# Designing a Minibinder Against MerP

A phenylalanine sits on a helix of our target, the MerP protein, and it is the lone aromatic residue in a site rich in lysines and acidic side chains. Beyond that helix, the site runs through a loop and onto a strand. Our binder is a helical miniprotein of 72 residues.

Here is the target: MVFICTALFFLPANVYGQKKKNEDTIKIKTSAICGMCKTRIEKAMAFEKGVKDVSLDDKTKVLTLVYKPSKTNPETLRNAVTKIGYDADDKPADPVAYDKLPPCCKKGNEAH

And here is the starting binder: SDKARRYIVEYIIELARELGSSERETKKVAEIADRFLESDEMSAEEARALIKQQVKSPELVERVYRILSKHQ

Modelled complex:
């Protein structure tokens, strides 16, 4: 009799197939420097097509995005970060957007 | 976290006020937008129709609709 054996097959469903909302997560290392950078990136990316949530870690400067893969993709999301004026992983910031950043958001605050 | 939803609703509130909506209209638009963003149960077209019933400004209706359509 195999009634007990079937109980084990009902329990593990919570481990596999948790992809119910058609949402993915990406982490992007950014060139953010300060708290103003955090807010600028989070606000801008909140309006990006397909993005469901945003969070930039203060210490690591890693941006976490929750997004719908039917609406966007990792390359598009990295490009959107660069268009705001920040590096996205190995992709450099758009130079025009970078120049428009407030001074506290720019690299290399070297004095002469 | 709910940061994206909060940023969008705050922007919509500021937009409504900038476009001259009453506080009652502003509250209603913000509530509809928040409900839309919180779940997938309402389409952007349904949200637009509800907003259109609550506010006089056609510009506000269309600008909010464009924002919400990105998150559908």

Every structure and every effect on binding that we discuss is computed, with nothing measured at the bench.

That phenylalanine is Phe47, and at the outset the binder surrounds it with Ile8 and Tyr11 from helix 1 and Ile67 and His71 from helix 4. The binder's N-terminal end lies against target Asp53, while its Lys3 and Tyr7 reach target Glu42. A script picks the substitutions, and each mutant is built on the running best and compared with it.

## The end of helix 4

We begin with H71I and Q72E. Binder His71 rests on target Phe47 and hydrogen-bonds to the backbone of Ala46 and Val51, while the backbone of binder Gln72 bonds to target Lys71. In terms of predicted binding, the pair is an improvement over the starting design, and it becomes the running best. Ile71 gives up the histidine's hydrogen bonds but stays on Phe47, and Glu72 adds a backbone bond to target Lys49. An acidic tail may suit these lysines, though we cannot separate the two substitutions.

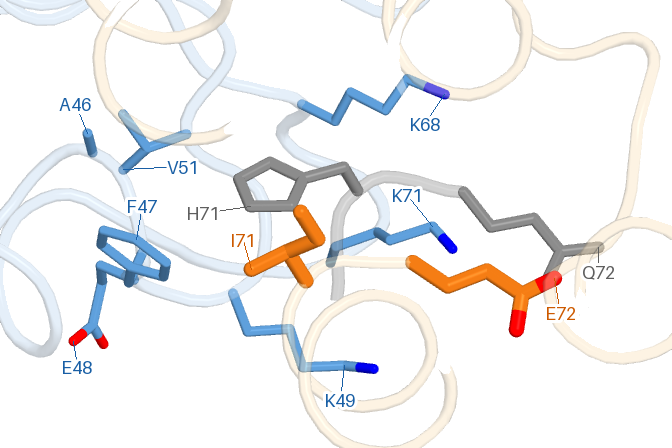
H71I and Q72E near target Phe47, Lys49 and Lys71, with old side chains in gray, new ones in orange and target residues in blue. Only one of the repeated predictions is pictured each time, with dashes for its possible hydrogen bonds; the text follows the consensus of the predictions, so the two can differ.

Next come S69K and I71W. Binder Ser69 has no lasting contact, and Ile71 leans on target Phe47. Modelled binding by this mutant surpasses that of the running best, so we keep both substitutions. Trp71 lies against target Lys52, with backbone hydrogen bonds to Lys52 and Lys71, and binder Lys70 now engages target Lys49 and the Phe47 backbone. Binder Asp40 loses its salt bridge to target Lys68. Since Lys69 finds no steady partner, the tryptophan is the likelier cause.

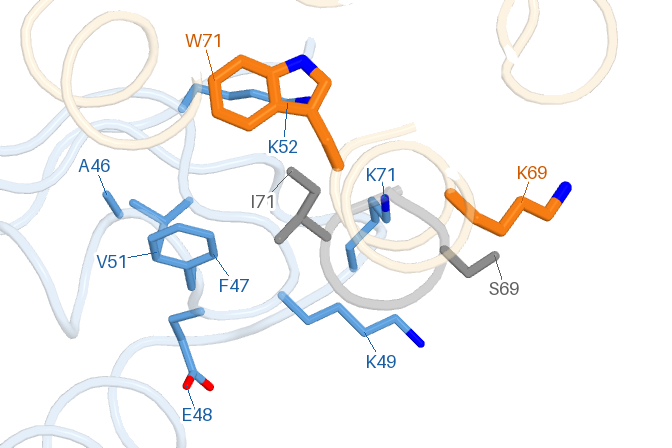
I71W and S69K, shown with target Phe47, Lys49, Lys52 and Lys71.

## Helix 1 and its neighbours

Now consider D2G, A4M and Y11L. Binder Asp2 grazes target Asp53, Ala4 nestles against the target's Ala46 and Asp53, and Tyr11 covers its Phe47. Here's the takeaway: predicted binding deteriorates sharply. The mutant cannot be placed reliably on the target, so we have no new contacts to read. Crowding by methionine and loss of the aromatic ring are both plausible causes.

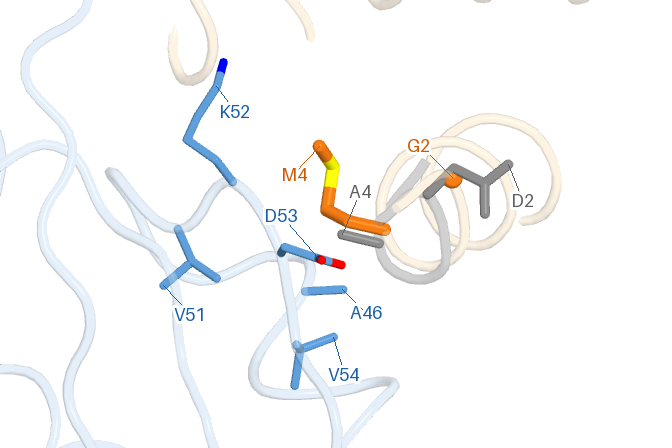
A4M and D2G beside target Ala46, Lys52 and Asp53.

What about D2N, I8L and K70R? Binder Asp2 skims target Asp53, Ile8 touches target Phe47, and Lys70 bonds to the Phe47 backbone while lying along target Lys49. Computed binding strength seems lower than for the running best. Asn2 gains a hydrogen bond to the backbone of target Lys52, and Leu8 still meets Phe47. Arg70 keeps the lysine's side-chain contacts but lacks its backbone bond to target Lys71. That loss, or leucine's different shape, may be responsible.

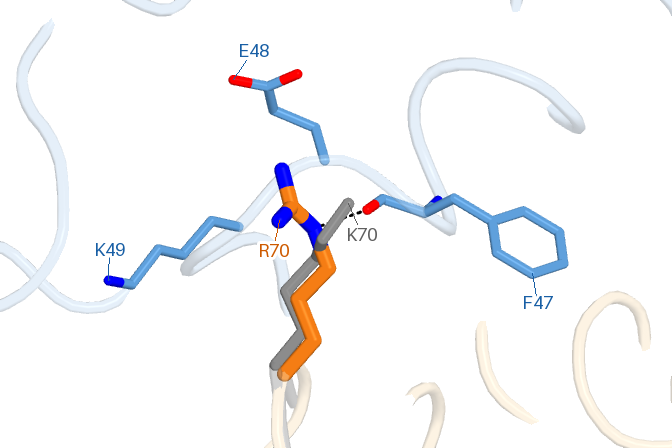
K70R alongside target Phe47, Glu48 and Lys49.

E10K and Y11R change adjacent residues of helix 1, where Glu10 has no stable partner and Tyr11 sits on target Phe47. For predicted binding, this is a long step backward from the running best, and no trustworthy bound arrangement emerges. As with Y11L, the tyrosine ring may be missed. Added positive charge could also be unwelcome near so many target lysines.

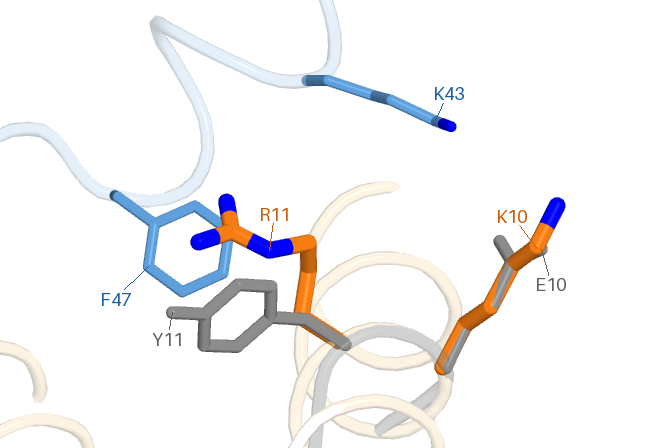
Y11R and E10K, overlaid on the earlier design's pose, with target Lys43 and Phe47.

D2N returns, now with E10Q. Binder Asp2 only brushes target Asp53, and Glu10 holds no contact. Predicted binding by this mutant resembles that of the running best, which stays in place. Asn2 again bonds to the target's Lys52 backbone and rests on Asp53, so an extra hydrogen bond need not bring a gain. This also points toward I8L or K70R as the trouble in the earlier D2N mutant.

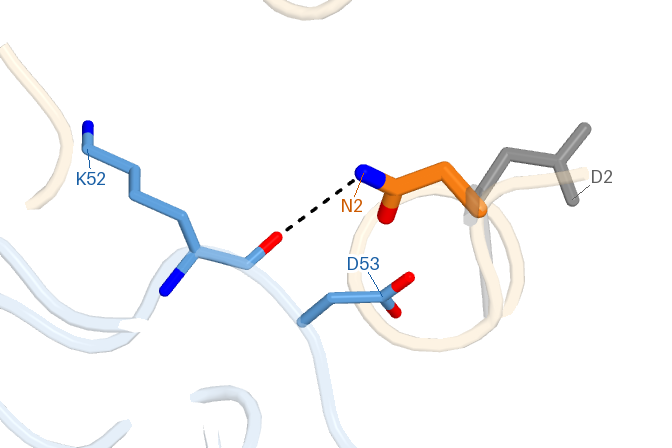
D2N next to target Lys52 and Asp53.

Take A4L, W71L and E72Q together. Binder Ala4 sits against target Ala46 and Asp53, Trp71 against target Lys52, and the Glu72 backbone bonds to target Lys71. The takeaway is that modelled binding deteriorates badly. Leu4 touches more of the target, from Val51 through Val54, but binder Lys3 loses its backbone bond to Asp53 and binder Tyr7 leaves Val54. Leu71 trades the tryptophan's contacts for Phe47, while Gln72 keeps its bond. Either end of the interface could be at fault.

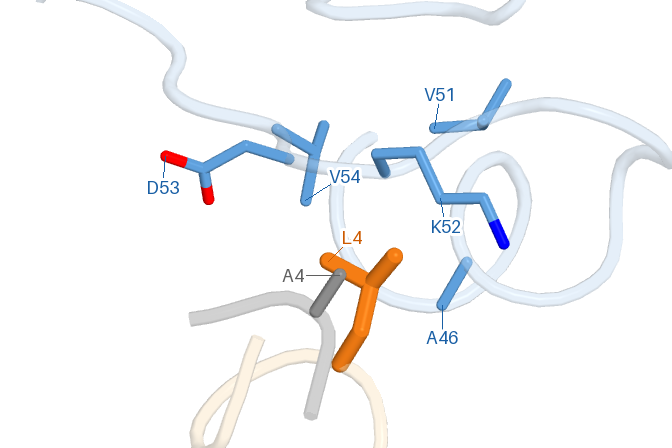
A4L among target Ala46, Val51, Lys52, Asp53 and Val54.

We then pair A4L with V9I. Binder Ala4 has a backbone hydrogen bond to target Asp53 as well as its packing, whereas Val9 makes no regular contact. Predicted binding strength looks far lower than for the running best. Ile9 remains uninvolved. The backbones of binder residues 3 and 4 both release Asp53, and even binder Lys70 and Trp71 lose hydrogen bonds. We can infer that leucine is too bulky here and props the binder out of position.

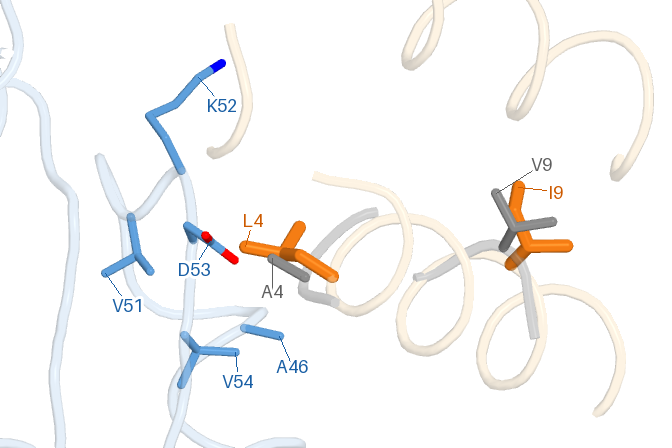
A4L and V9I, with target Ala46 and the stretch from Val51 to Val54.

## Around target Phe47 and the adjoining loop

Our next mutant carries R48K and W71H. Binder Arg48, in helix 3, has no persistent contact, while Trp71 engages target Lys52 and Lys71. In terms of computed binding, this is a step backward from the running best. Binder Lys48 stays uninvolved, His71 resumes its starting contacts, and the salt bridge from Asp40 to target Lys68 returns. However, binder Lys70 lets go of target Phe47 and Lys49, which suggests that tryptophan helps to seat its neighbour.

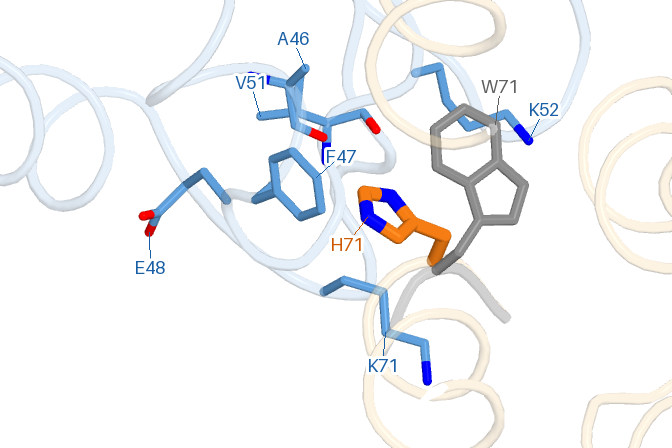
W71H with target Ala46, Phe47, Val51 and Lys52.

Now W71H comes with D2E, replacing the tryptophan on target Lys52 and the aspartate at the fringe of target Asp53. Predicted binding trails that of the running best by a wide margin. His71 behaves as before, and binder Lys70 again loses its bond to the target's Phe47 backbone, despite gains elsewhere that include binder Asp40's salt bridges. Glu2 hardly reaches Asp53. The contacts do not explain why this drop is larger.

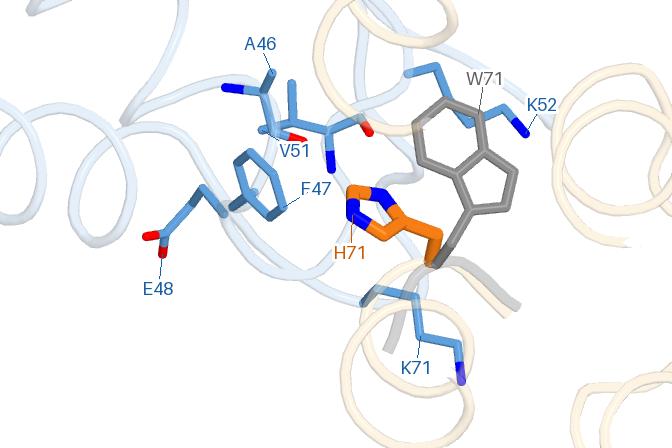
W71H amid target Phe47, Val51, Lys52 and Lys71.

Here we have I8L, I67L and W71Y. Both binder isoleucines press on target Phe47, and Trp71 lies on target Lys52. The takeaway from the prediction: binding deteriorates steeply. Both leucines still reach Phe47. Tyr71 moves to target Ala46, Val51 and Lys68, and binder Lys70 loses its bond to the Phe47 backbone. That rearrangement might matter, but so might the leucines.

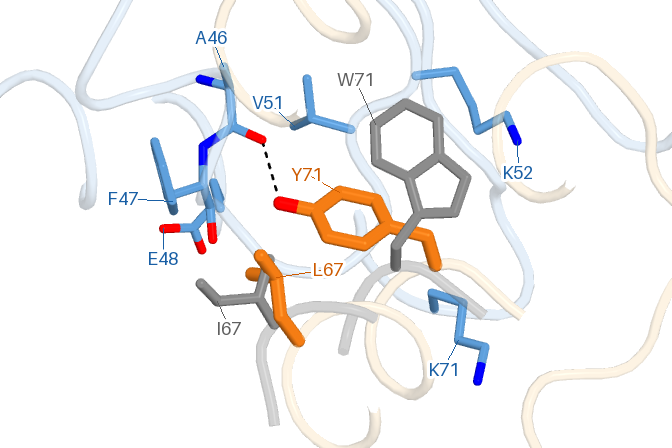
W71Y and I67L near target Ala46, Phe47, Val51 and Lys52.

I8L and I67L now appear by themselves, again replacing the isoleucines on target Phe47. Modelled binding strength seems much lower than for the running best, even with Trp71 in place. The leucines touch the same target residue, so the contacts alone offer no explanation. Isoleucine branches closer to the backbone than leucine, and that shape may fit better against the ring or between the binder's helices.

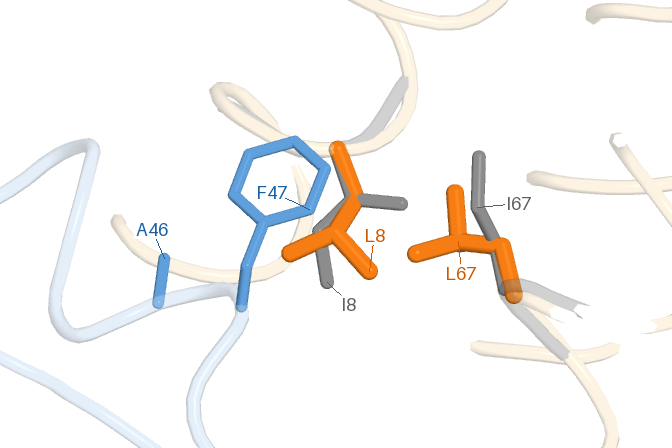
I8L and I67L beside target Ala46 and Phe47.

Next are D2G, E46Q and K70N. Binder Asp2 lightly meets target Asp53, binder Glu46 in helix 3 has no steady partner, and Lys70 contacts target Phe47, Lys49 and Lys71. For predicted binding, this is an improvement over the running best, and all three substitutions carry forward. Asn70 preserves the lysine's contacts, Gln46 stays uninvolved, and Gly2 adds a backbone hydrogen bond to Asp53. Glycine's flexibility may help, as may removing a negative charge near Asp53 and a positive one near Lys49. None is tested alone.

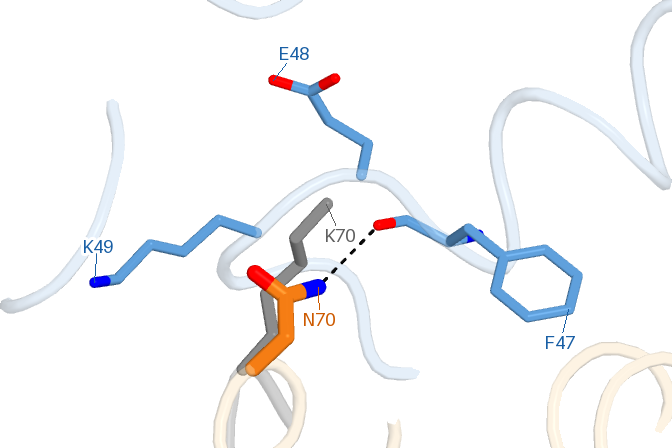
K70N against target Phe47, Glu48 and Lys49.

## The target's strand, helix and flanking lysines

On that background we try G2L, Y7F and I8V. Binder Gly2 bonds to target Asp53, and Ile8 meets target Phe47. Binder Tyr7 hydrogen-bonds to target Glu42 and lies across Lys43, Ala46 and Val54. Computed binding falls far behind that of the running best. Phe7 keeps the packing but has no hydroxyl for Glu42, Leu2 loses the backbone bond, and the smaller Val8 still touches Phe47. The missing hydrogen bonds are reasonable suspects.

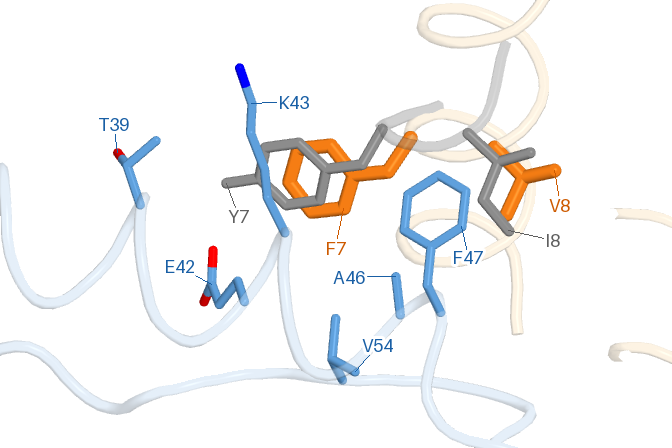
Y7F and I8V with target Glu42, Lys43, Ala46 and Phe47.

Turn to S1R and A4K. Binder Ser1 holds target Asp53 through both side chain and backbone, and Ala4 is tucked against target Ala46 and Asp53. Here's the takeaway: binding is expected to deteriorate severely. No dependable placement is found for this mutant. Lysine probably overfills position 4, as we suspect of methionine and leucine, though losing the serine could contribute.

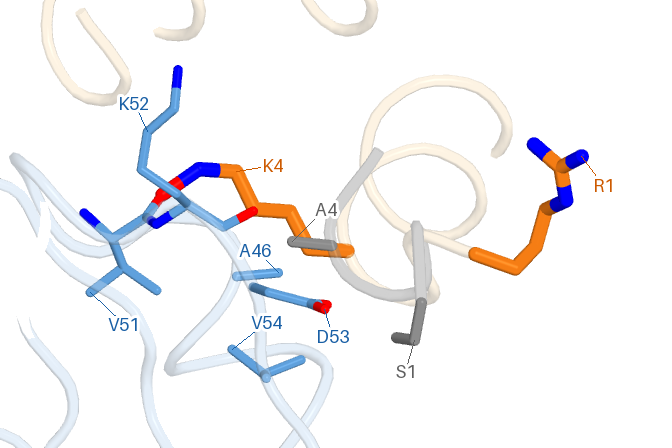
A4K and S1R near target Ala46, Lys52 and Asp53.

With K3D and Y7H, we change the binder's partners for target Glu42. Lys3 forms a salt bridge to it, despite sitting near target Lys38, and Tyr7 offers it a hydrogen bond. Predicted binding strength seems lower than for the running best. His7 retains the hydrogen bond but no longer reaches target Ala46 or Val54, and Asp3 puts a negative charge beside Glu42. Repulsion and reduced packing may each play a part.

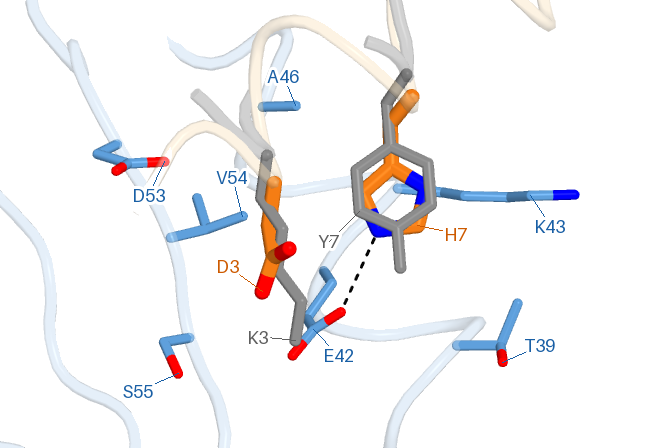
Y7H and K3D with target Glu42, Lys43, Ala46 and Val54.

Now consider S1A, A4G and N70S. Binder Ser1 and Ala4 both engage target Asp53, Ala4 also touches target Ala46, and Asn70 holds the target's Phe47, Lys49 and Lys71. In terms of modelled binding, this is a large step backward from the running best. Ala1 and Gly4 keep only their backbone bonds, Ser70 scarcely reaches Phe47 and Lys49, and binder Lys3 slips off target Val54. These side chains are probably too small to do the same work.

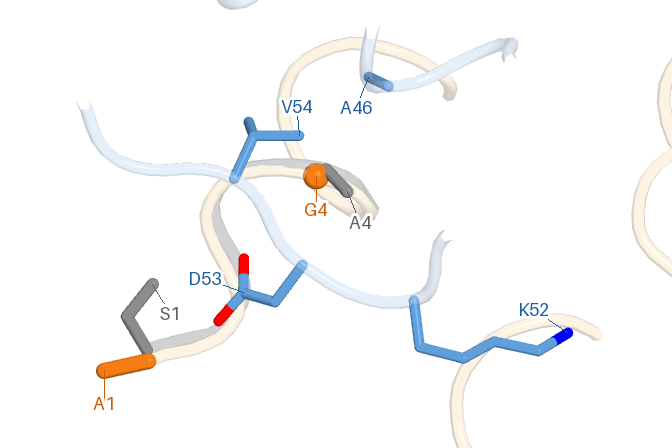
A4G and S1A beside target Ala46, Asp53 and Val54.

Then come D40Y and N70P. Binder Asp40, in a loop, just grazes target Lys68, while Asn70 hydrogen-bonds to the target's Phe47 backbone. Predicted binding by this mutant lags far behind that of the running best. Tyr40 settles on target Lys52, and Pro70 keeps its contacts with target Lys49 and Lys71 but loses the bond to Phe47. Proline cannot donate that hydrogen bond and may distort helix 4, although the tyrosine could share the blame.

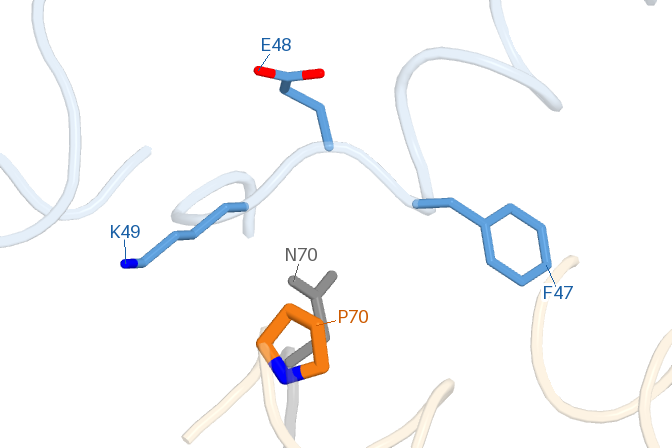
N70P alongside target Phe47, Glu48 and Lys49.

## The whole interface

The best design overall is the mutant that brings in D2G, E46Q and K70N, on top of the Lys69, Trp71 and Glu72 it inherits. It is predicted to bind far better than the starting design, with a confidently modelled interface.

Its sequence is: SGKARRYIVEYIIELARELGSSERETKKVAEIADRFLESDEMSAEQARALIKQQVKSPELVERVYRILKNWE

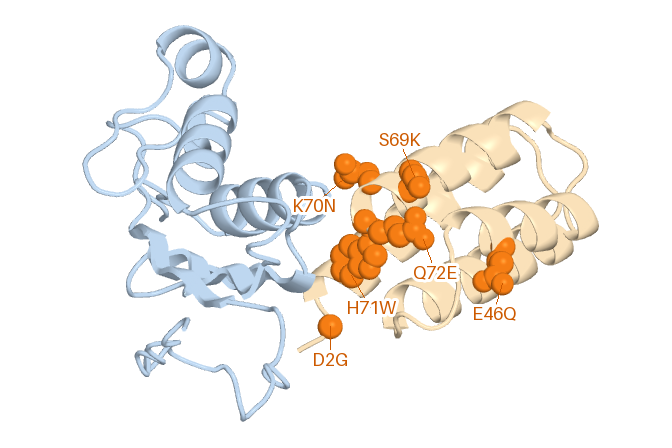
The final complex, with the target in pale blue, the binder in pale orange and side chains that differ from the start as orange spheres.

So what does MerP want from a binder? Our substitutions come in groups, so the lessons for single positions are inferences. Around target Phe47, the predictions favor a hydrophobic cradle of binder Ile8, Tyr11 and Ile67. At target Asp53, they favor a close backbone approach by Ser1, Gly2, Lys3 and Ala4, with a side chain the size of alanine at position 4. At target Glu42, they favor a positive charge at position 3 and a tyrosine at position 7, which supplies both a hydroxyl and broad packing. At the C-terminal end, they favor a neutral hydrogen-bond donor such as Asn70 for the target's Phe47 backbone, Trp71 against target Lys52, and perhaps an acidic tail.

The predictions argue against enlarging or removing the side chain at binder position 4, swapping the cradle's isoleucines for leucines, giving up the ring of Tyr11, placing an acid at position 3, putting serine or proline at position 70, or replacing Trp71.